Target, a type II toxin-antitoxin system RelE/ParE family toxin from Collinsella tanakaei: MRAVFSDAAVEDLESIERYILSYRDEPFLERFEEGLAALVRSIAERPWSRPVYQFPPGAEPTMEYRSANTYNYKVFYRVDEPSDTVIVYRILHVRSDFTRVF

Starting binder, a 115-residue nanobody: QVQLQESGGGLVQAGGSLRLSCAVSGITLSGYDMYWYRQAPGKQRELVAIIFRFPLEYYADSAKGRFTISRDNTKNTVYLQMDNLKPEDTAVYYCNARRGRARYWGQGTQVTVSS

The predicted pose of the binder on its target:
Amino acid sequence: MRAVFSDAAVEDLESIERYILSYRDEPFLERFEEGLAALVRSIAERPWSRPVYQFPPGAEPTMEYRSANTYNYKVFYRVDEPSDTVIVYRILHVRSDFTRVF
Amino acid sequence: QVQLQESGGGLVQAGGSLRLSCAVSGITLSGYDMYWYRQAPGKQRELVAIIFRFPLEYYADSAKGRFTISRDNTKNTVYLQMDNLKPEDTAVYYCNARRGRARYWGQGTQVTVSS
Repeated sequence: MRAVFSDAAVEDLESIERYILSYRDEPFLERFEEGLAALVRSIAERPWSRPVYQFPPGAEPTMEYRSANTYNYKVFYRVDEPSDTVIVYRILHVRSDFTRVF
Repeated sequence: QVQLQESGGGLVQAGGSLRLSCAVSGITLSGYDMYWYRQAPGKQRELVAIIFRFPLEYYADSAKGRFTISRDNTKNTVYLQMDNLKPEDTAVYYCNARRGRARYWGQGTQVTVSS
């Protein structure tokens, strides 16, 4: 499958880049970007191999999301079978409150 | 010296297609995320599409379903295929290469959609 970012995922990535650059860690930014790229490639090759994320009872979003981690970030994605596309919906720090962003 | 040179713009009728190219020199394309922006007269520059260092893409709402970004790392070139063009797509189109703090811009190519 091919992979695309949502608007929210692009904003998430830009925020992560700004955060890492604010403390001048360009070498980690390069590694993070490479790790993210490798993770998305893995997802696009085997989109159903990652678990569905289990939200707390009563906090479930209307849509089902799969997730995978790279570094301290969790990538939330969906598979759009009609278009043969993986949609990366959010890229969030693992300590984030996921119930407020879906 | 890093250079980005857009080409493939021109005049086309509504409903038509164009393929833009961004030829890159002075950097290795595979190490950079590549962006297409456009700017219509009197408007702010807006993001159209992104292709990351890996086949992961983004499309603005105005481009979804009509535009396709692609790259050929062996030719050090990025493409924007634009189909079903509309008069509101009239703008100067710019490519932009990004890695960390690095930002490199092309000079732009004019796209004019008549009707």

Every structure and every verdict on binding here comes from computation rather than experiment. Residues are numbered sequentially along each chain, not by an antibody scheme.

The target's site has a strand running from Arg2 to Phe5, a hydrophobic patch that includes Phe5, Val10, Leu13, Leu36, Ala37 and Val40, and an acidic helical surface carrying Glu17, Glu26, Glu30, Glu33 and Glu34. The binder's CDR2 pairs with the strand and lies over the patch, while arginines in CDR3 reach toward the glutamates. Each variant is built on the best design so far, called the baseline, and compared with it.

The first variant combines Phe52→Arg and Arg53→Tyr in CDR2. Phe52 rests against the target's Phe5 and Leu13, and Arg53 forms a salt bridge with its Glu33. Grafting these swaps onto the baseline loosens its predicted grip, so they are dropped. Arg52 still touches Leu13 and pairs with target Glu17 and Glu33, while Tyr53 lies against Glu33 and Glu34 and hydrogen-bonds to their backbone. These polar contacts may not repay the lost packing on Phe5.

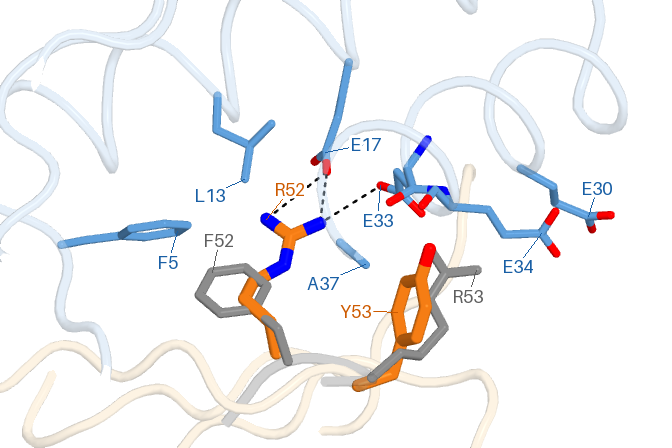
Phe52→Arg and Arg53→Tyr near target Phe5, Leu13, Glu17 and Glu33, with old side chains gray, new ones orange and target residues blue. Dashes in these pictures mark polar contacts in a single prediction; the description keeps to bonds found in a majority of the models.

Next come Phe54→Leu and Tyr58→Gln, also in CDR2. Phe54 touches target Ala37 and Arg41; Tyr58 lies across Phe5, Ser6, Asp7 and Val10 and hydrogen-bonds to Asp7. With both swaps, the binder is predicted to bind far more loosely, and neither is kept. No reliable pose emerges, though removing two broad rings plausibly costs much of the packing.

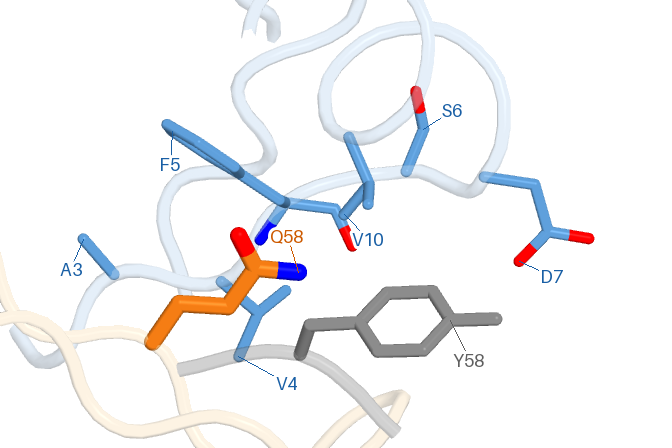
Tyr58→Gln, laid onto the earlier pose, beside target Phe5, Ser6, Asp7 and Val10.

In CDR3, Arg99→Ser and Arg103→Asn replace the partners of target Glu30 and Glu17, respectively. Predicted binding deteriorates, and the baseline stands. The variant cannot be placed with confidence, but it seems likely that positive charge helps hold this loop against the acidic surface.

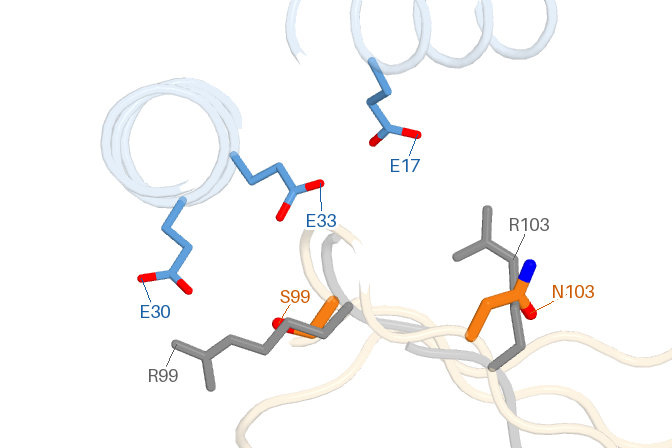
Arg99→Ser and Arg103→Asn with target Glu17, Glu30 and Glu33.

Phe52→Ile changes the ring on target Phe5 and Leu13, and comes with Gly100→Lys at a CDR3 position that only grazes Glu17, Leu29 and Glu33. The complex is expected to form far less readily, so the pair is discarded. There is no dependable pose to explain why. Adding positive charge near the glutamates is evidently no guarantee of a gain.

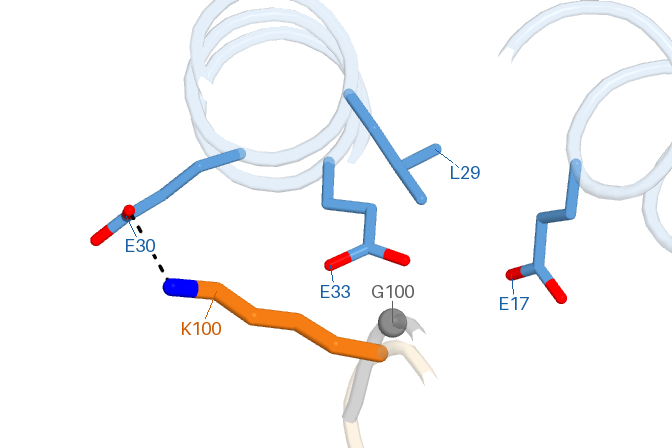
Gly100→Lys among target Glu17, Leu29, Glu30 and Glu33.

Phe54→Tyr, on its own, adds a hydroxyl to the ring beside target Ala37 and Arg41. Computed affinity improves, and this variant becomes the baseline. Tyr54 now leans on target Val40, and the binder's Asp33 no longer sits close to the like-charged target Glu33. The ring may settle better into the patch, with that repulsion eased as a side effect.

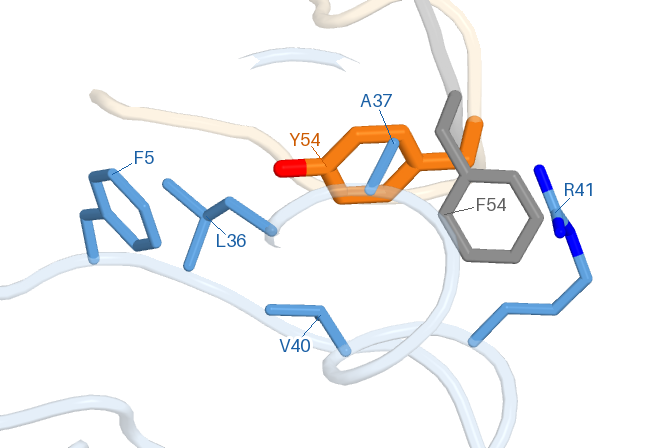
Phe54→Tyr with target Phe5, Leu36, Ala37, Val40 and Arg41.

Gly100→His adds a side chain where, in the new baseline, the glycine backbone hydrogen-bonds to target Glu33. In the model this looks like a worse binder, so glycine stays. His100 touches target Leu21, Leu29 and Glu30, and its backbone bonds to Glu17 instead. Elsewhere, the binder's Glu57 loses its backbone pairing with target Ala3, and Arg99 its salt bridge to Glu34. Making room for the ring probably disturbs the rest of the interface.

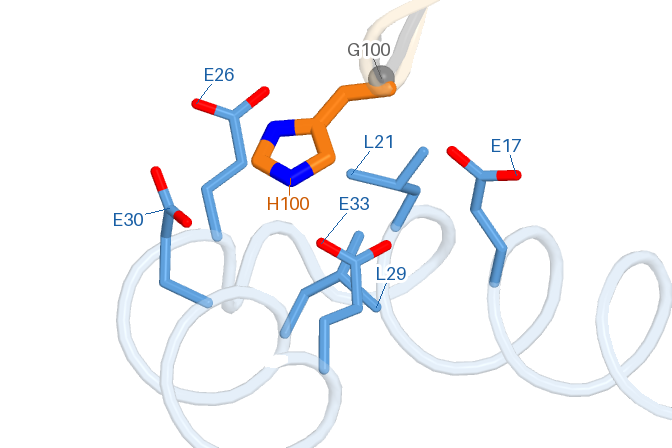
Gly100→His near target Glu17, Leu21, Leu29 and Glu30, with the old binder laid onto the new pose.

Tyr58→Pro replaces the ring that spans target Phe5, Ser6, Asp7 and Val10. The swap greatly loosens the predicted grip and is set aside. No trustworthy pose results. Proline offers neither the flat face nor the hydroxyl of tyrosine, and it may also distort the backbone right beside the strand pairing.

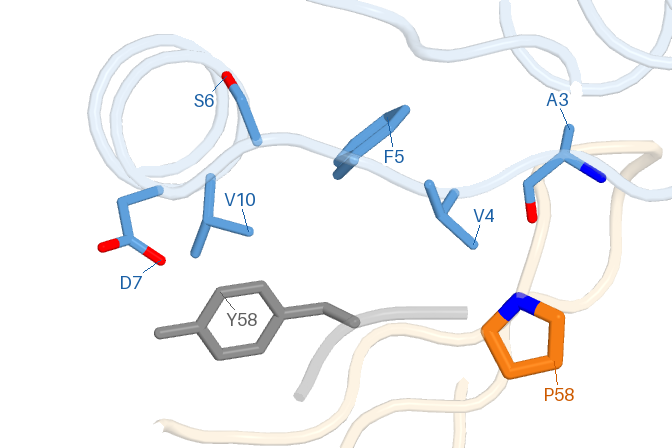
Tyr58→Pro, laid onto the earlier pose, with target Phe5, Ser6, Asp7 and Val10.

Phe52→Leu and Gly100→Ser alter the ring against target Phe5 and Leu13 and the glycine bonded to Glu33. Once they are in place, the binder is expected to bind more loosely, and the baseline is unchanged. Ser100 preserves the backbone bond, while Leu52 reaches Phe5 but not Leu13. That shorter reach is the likelier cause, although neither swap is tested alone.

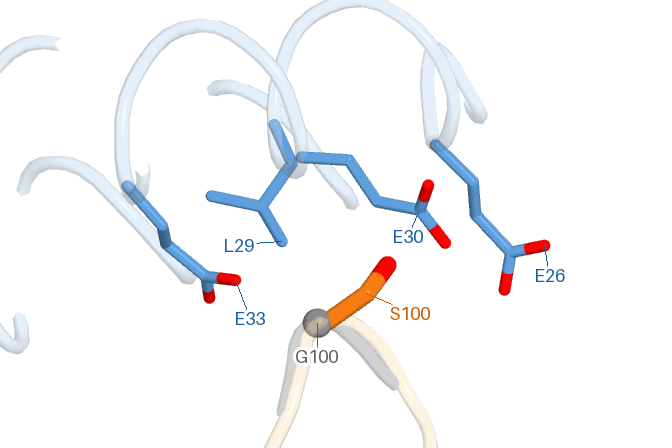
Gly100→Ser beside target Glu26, Leu29, Glu30 and Glu33.

Phe52→Asn changes the same ring, this time with Glu57→Tyr. In CDR2, Glu57 forms a salt bridge with target Arg2 and pairs backbone to backbone with Ala3 and Phe5. Modelled binding deteriorates, and both swaps are dropped. Tyr57 keeps the backbone bonds but merely rests against Arg2, and Asn52 finds no lasting contact. Losing a charge pair and a hydrophobic contact could each contribute.

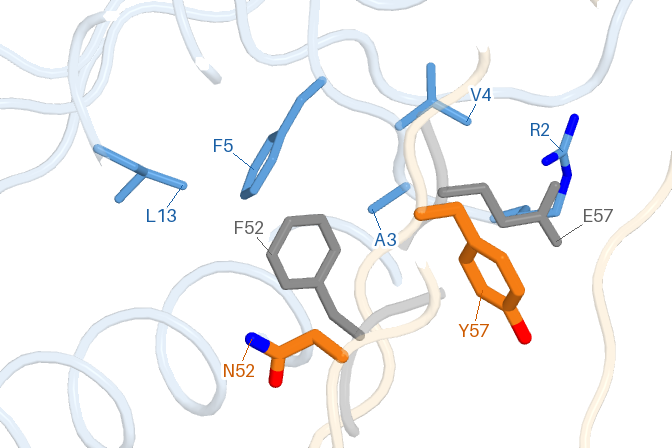
Glu57→Tyr and Phe52→Asn with target Arg2, Ala3, Phe5 and Leu13.

The next variant joins Asp33→Asn in CDR1 with Leu56→Val in CDR2. The binder's Asp33 has no steady partner, whereas Leu56 sits against target Ala3, Val4, Phe5 and Val40. The complex is predicted to form far more readily, and both swaps enter the baseline. Val56 touches the same residues as leucine, and Asn33 only brushes target Glu33. Arg53 gains a salt bridge to target Glu30 and Tyr54 reaches Phe5, though some other contacts lapse. Removing a negative charge near an acidic surface may help, as may a compact, strand-favoring valine, but their shares cannot be separated.

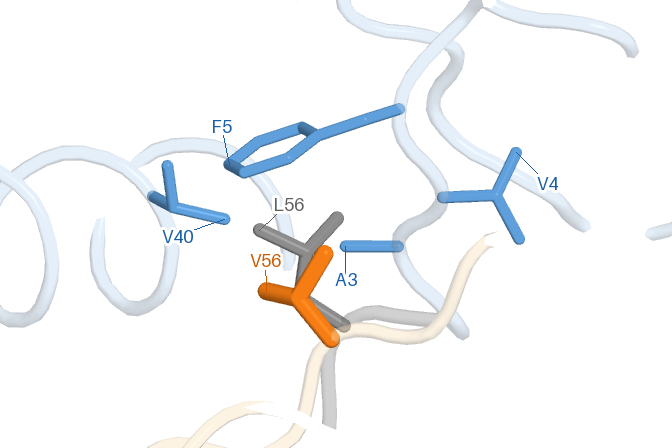
Leu56→Val against target Ala3, Val4, Phe5 and Val40.

Tyr54→His and Tyr59→His follow in CDR2. Tyr54 now lies on target Phe5 and Ala37, while Tyr59 hardly reaches Asp7. In silico, affinity declines sharply, so both tyrosines stay. His54 retains Ala37 but loses Phe5, and His59 remains peripheral. The smaller, more polar ring at position 54 probably suits the hydrophobic patch less well.

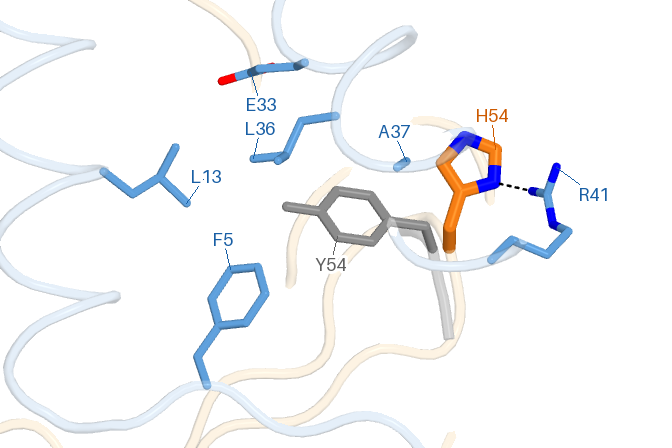
Tyr54→His near target Phe5, Leu36, Ala37 and Arg41.

Arg53→Phe and Val56→Gly replace an arginine paired with target Glu30 and Glu33 and the valine lying on the target's strand and Val40. The variant looks like a far better binder in the model and becomes the baseline. Phe53 lies against target Glu33, Glu34 and Ala37, a reminder that glutamates have methylene groups for a ring to rest on. Gly56 makes little contact, but Tyr54 adds target Leu36, Val40 and Arg41. Clearing the side chain from position 56 may let the two rings settle closer, although this variant cannot apportion the gain.

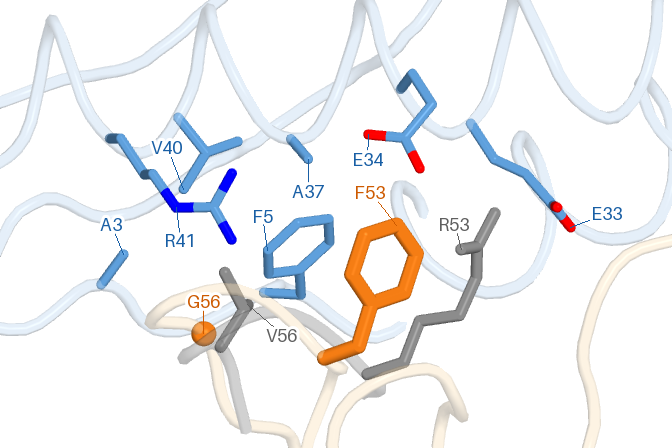
Arg53→Phe and Val56→Gly with target Phe5, Glu33, Glu34, Ala37 and Val40.

Back in CDR3, Gly100→Phe is paired with Arg101→Leu. The glycine backbone bonds to target Glu33, and Arg101 lies along Leu21 and Glu26, forming a salt bridge with the latter. Grafting the pair onto the baseline weakens its predicted hold, so it is not kept. Phe100 touches target Glu30 and Glu33 without the backbone bond, and Leu101 preserves the packing without the charge. Arg99 also loses its bridge to Glu33. Hydrophobic contact seems a poor substitute for polar bonds here.

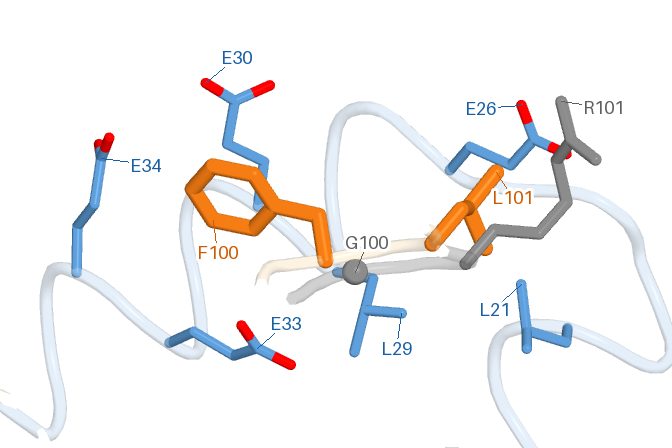
Gly100→Phe and Arg101→Leu beside target Leu21, Glu26, Glu30 and Glu33.

Glu57→Gly and Arg99→Tyr change the residue paired with the target's strand and the arginine now bridging its Glu33 and Glu34. The binder is predicted to bind much more loosely, and the baseline stands. It adopts a different pose, in which neither new residue holds a steady contact. Glycine can make backbone bonds in principle, but its flexibility, together with the lost salt bridges, may undo the strand pairing.

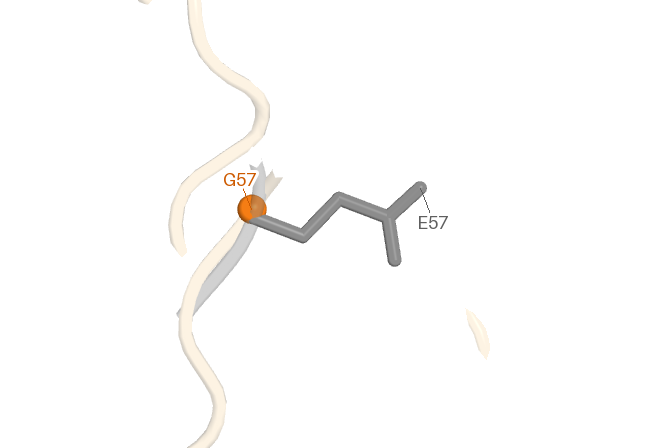
Glu57→Gly, with the old binder laid onto the new pose and no target residue near enough to draw.

Gly56→Leu restores the original side chain at a position now skimming target Ala3 and Phe5, while Tyr58→Ala trims the ring over Phe5, Ser6, Asp7 and Val10. Computed binding deteriorates badly, and the variant is discarded. The pose shifts: Leu56 meets target Ala37 and Val40, Ala58 keeps only Phe5, and the binder's Ile50 comes off Val10. Earlier designs accommodate Leu56, so the missing tyrosine is a natural suspect, though leucine may fit differently alongside Phe53.

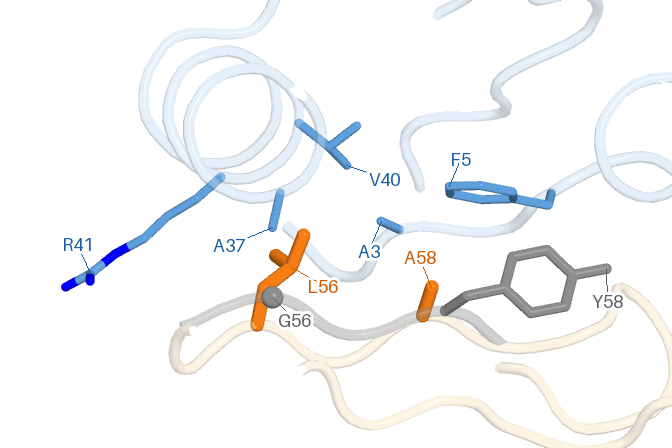
Tyr58→Ala and Gly56→Leu near target Phe5, Ala37 and Val40, with the old binder laid onto the new pose.

Phe52→Leu and Tyr54→Leu exchange two rings for aliphatic chains. Phe52 touches target Phe5 and Leu13, and Tyr54 covers Phe5, Leu36, Ala37, Val40 and Arg41. The complex is expected to form far less readily, so the rings remain. Leu52 again misses Leu13, and Leu54 falls short of Val40 and Arg41. The patch apparently needs aromatic breadth as well as hydrophobicity.

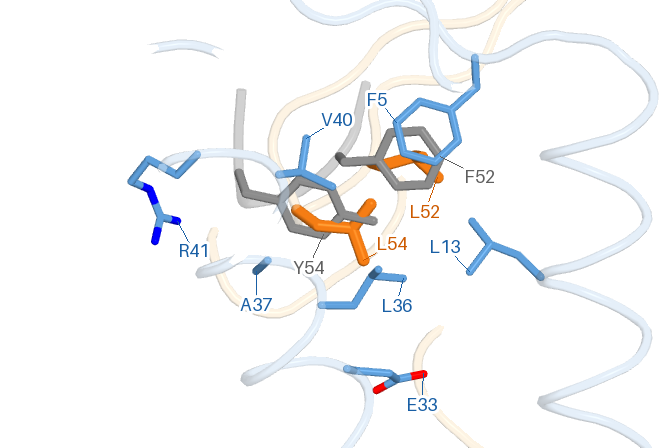
Tyr54→Leu and Phe52→Leu with target Phe5, Leu13, Leu36, Val40 and Arg41.

Phe53→Val and Arg101→Asn replace the ring on target Glu33, Glu34 and Ala37 and the arginine on Leu21 and Glu26. Computed affinity declines, and neither swap is carried forward. Val53 touches only Glu33, Asn101 just grazes Leu21, and the binder's Tyr54 slips off target Val40 and Arg41. Both reduced packing and the lost salt bridge are plausible costs.

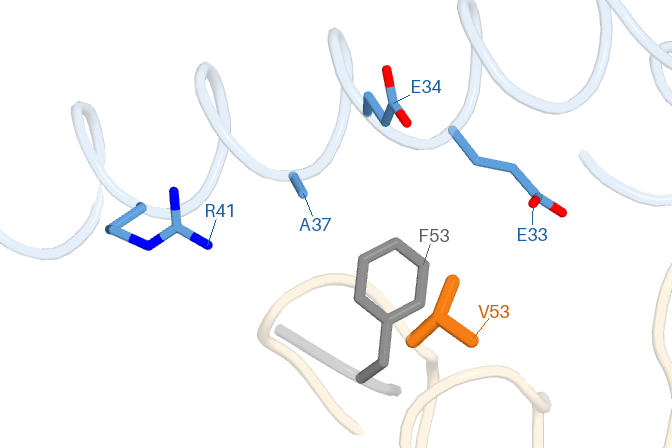
Phe53→Val beside target Glu33, Glu34, Ala37 and Arg41.

Phe53→Ile changes only the ring on target Glu33, Glu34 and Ala37. The modelled variant looks like a far worse binder, so phenylalanine stays. Ile53 scarcely meets Glu33, Tyr54 again loses target Val40 and Arg41, and Gly100 loses its backbone bond. This single swap shows that Phe53 matters in the prediction, perhaps partly by positioning its neighbor. The contacts do not explain why it fares worse than the valine-containing pair.

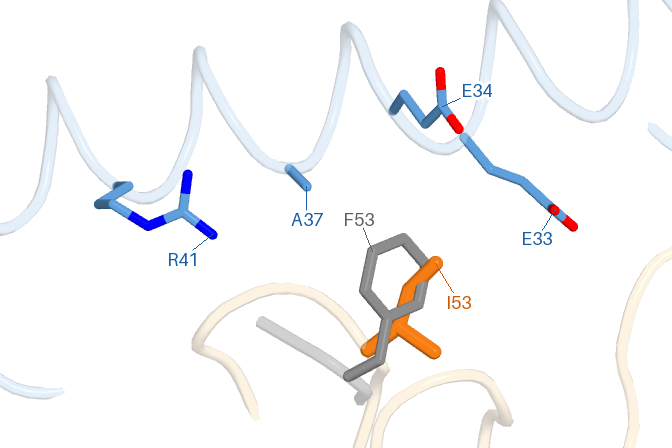
Phe53→Ile beside target Glu33, Glu34, Ala37 and Arg41.

Gly100→Gln and Arg103→Ser alter the glycine bonded to target Glu33 and the arginine paired with Glu17. Together they loosen the predicted grip and are dropped. Gln100 touches target Glu26 and Leu29 and hydrogen-bonds to the Glu26 backbone, but Ser103 has no stable partner, and the binder's Phe53, Tyr54 and Tyr58 each give up some packing. The lost charge pair may be compounded by a side chain at position 100 unsettling CDR2.

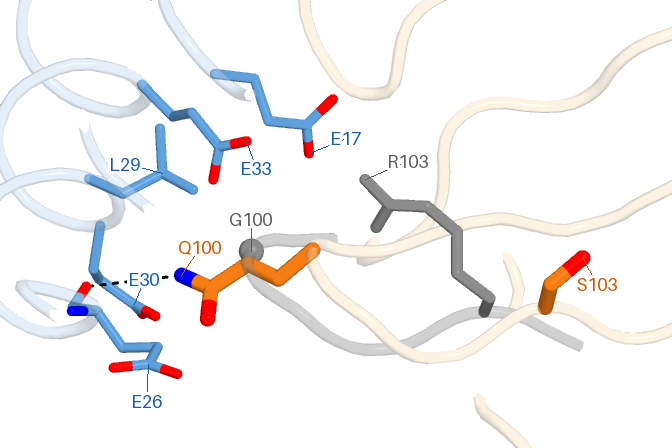
Gly100→Gln and Arg103→Ser with target Glu17, Glu26, Leu29 and Glu33.

The best design overall carries Asp33→Asn, Arg53→Phe, Phe54→Tyr and Leu56→Gly, the last by way of valine. It is predicted to bind far better than the starting nanobody, and its interface is modelled with confidence.

Final binder: QVQLQESGGGLVQAGGSLRLSCAVSGITLSGYNMYWYRQAPGKQRELVAIIFFYPGEYYADSAKGRFTISRDNTKNTVYLQMDNLKPEDTAVYYCNARRGRARYWGQGTQVTVSS

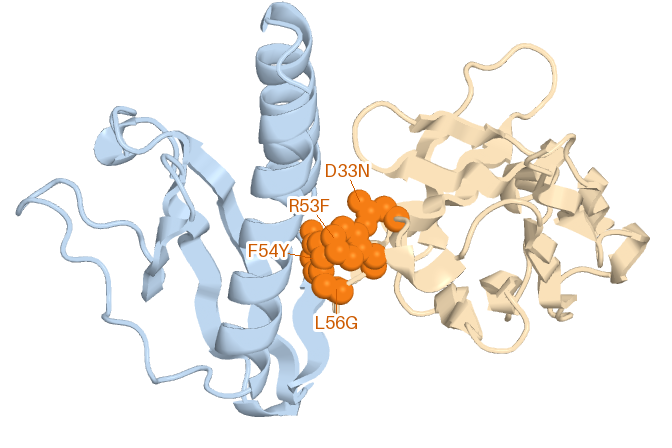
The whole final complex, with the target pale blue, the binder pale orange and side chains that differ from the start as orange spheres.

For this target, the predictions favor a CDR2 rich in aromatic rings. Phe52 covers the target's Phe5 and Leu13, and Phe53 lies along its Glu33, Glu34 and Ala37. Tyr54 spans the patch from target Phe5 to Val40 and Arg41, while Tyr58 bonds to Asp7 and joins the binder's Ile50 on Val10. Single swaps support the rings at 53, 54 and 58; the case for Phe52 rests on paired swaps. Glu57 ties this segment to the target's strand through its backbone and a salt bridge with Arg2. A small residue at binder position 56 and a neutral one at 33 also appear favorable, though neither is tested alone.

In CDR3, the predictions favor arginines at 99, 101 and 103 facing the target's glutamates, and glycine at 100, where every variant bearing a side chain fares worse. They argue against trading the CDR2 rings for aliphatic or small polar residues, stripping charge from Glu57 or CDR3, and adding bulk that makes new local contacts at the expense of the rest of the interface.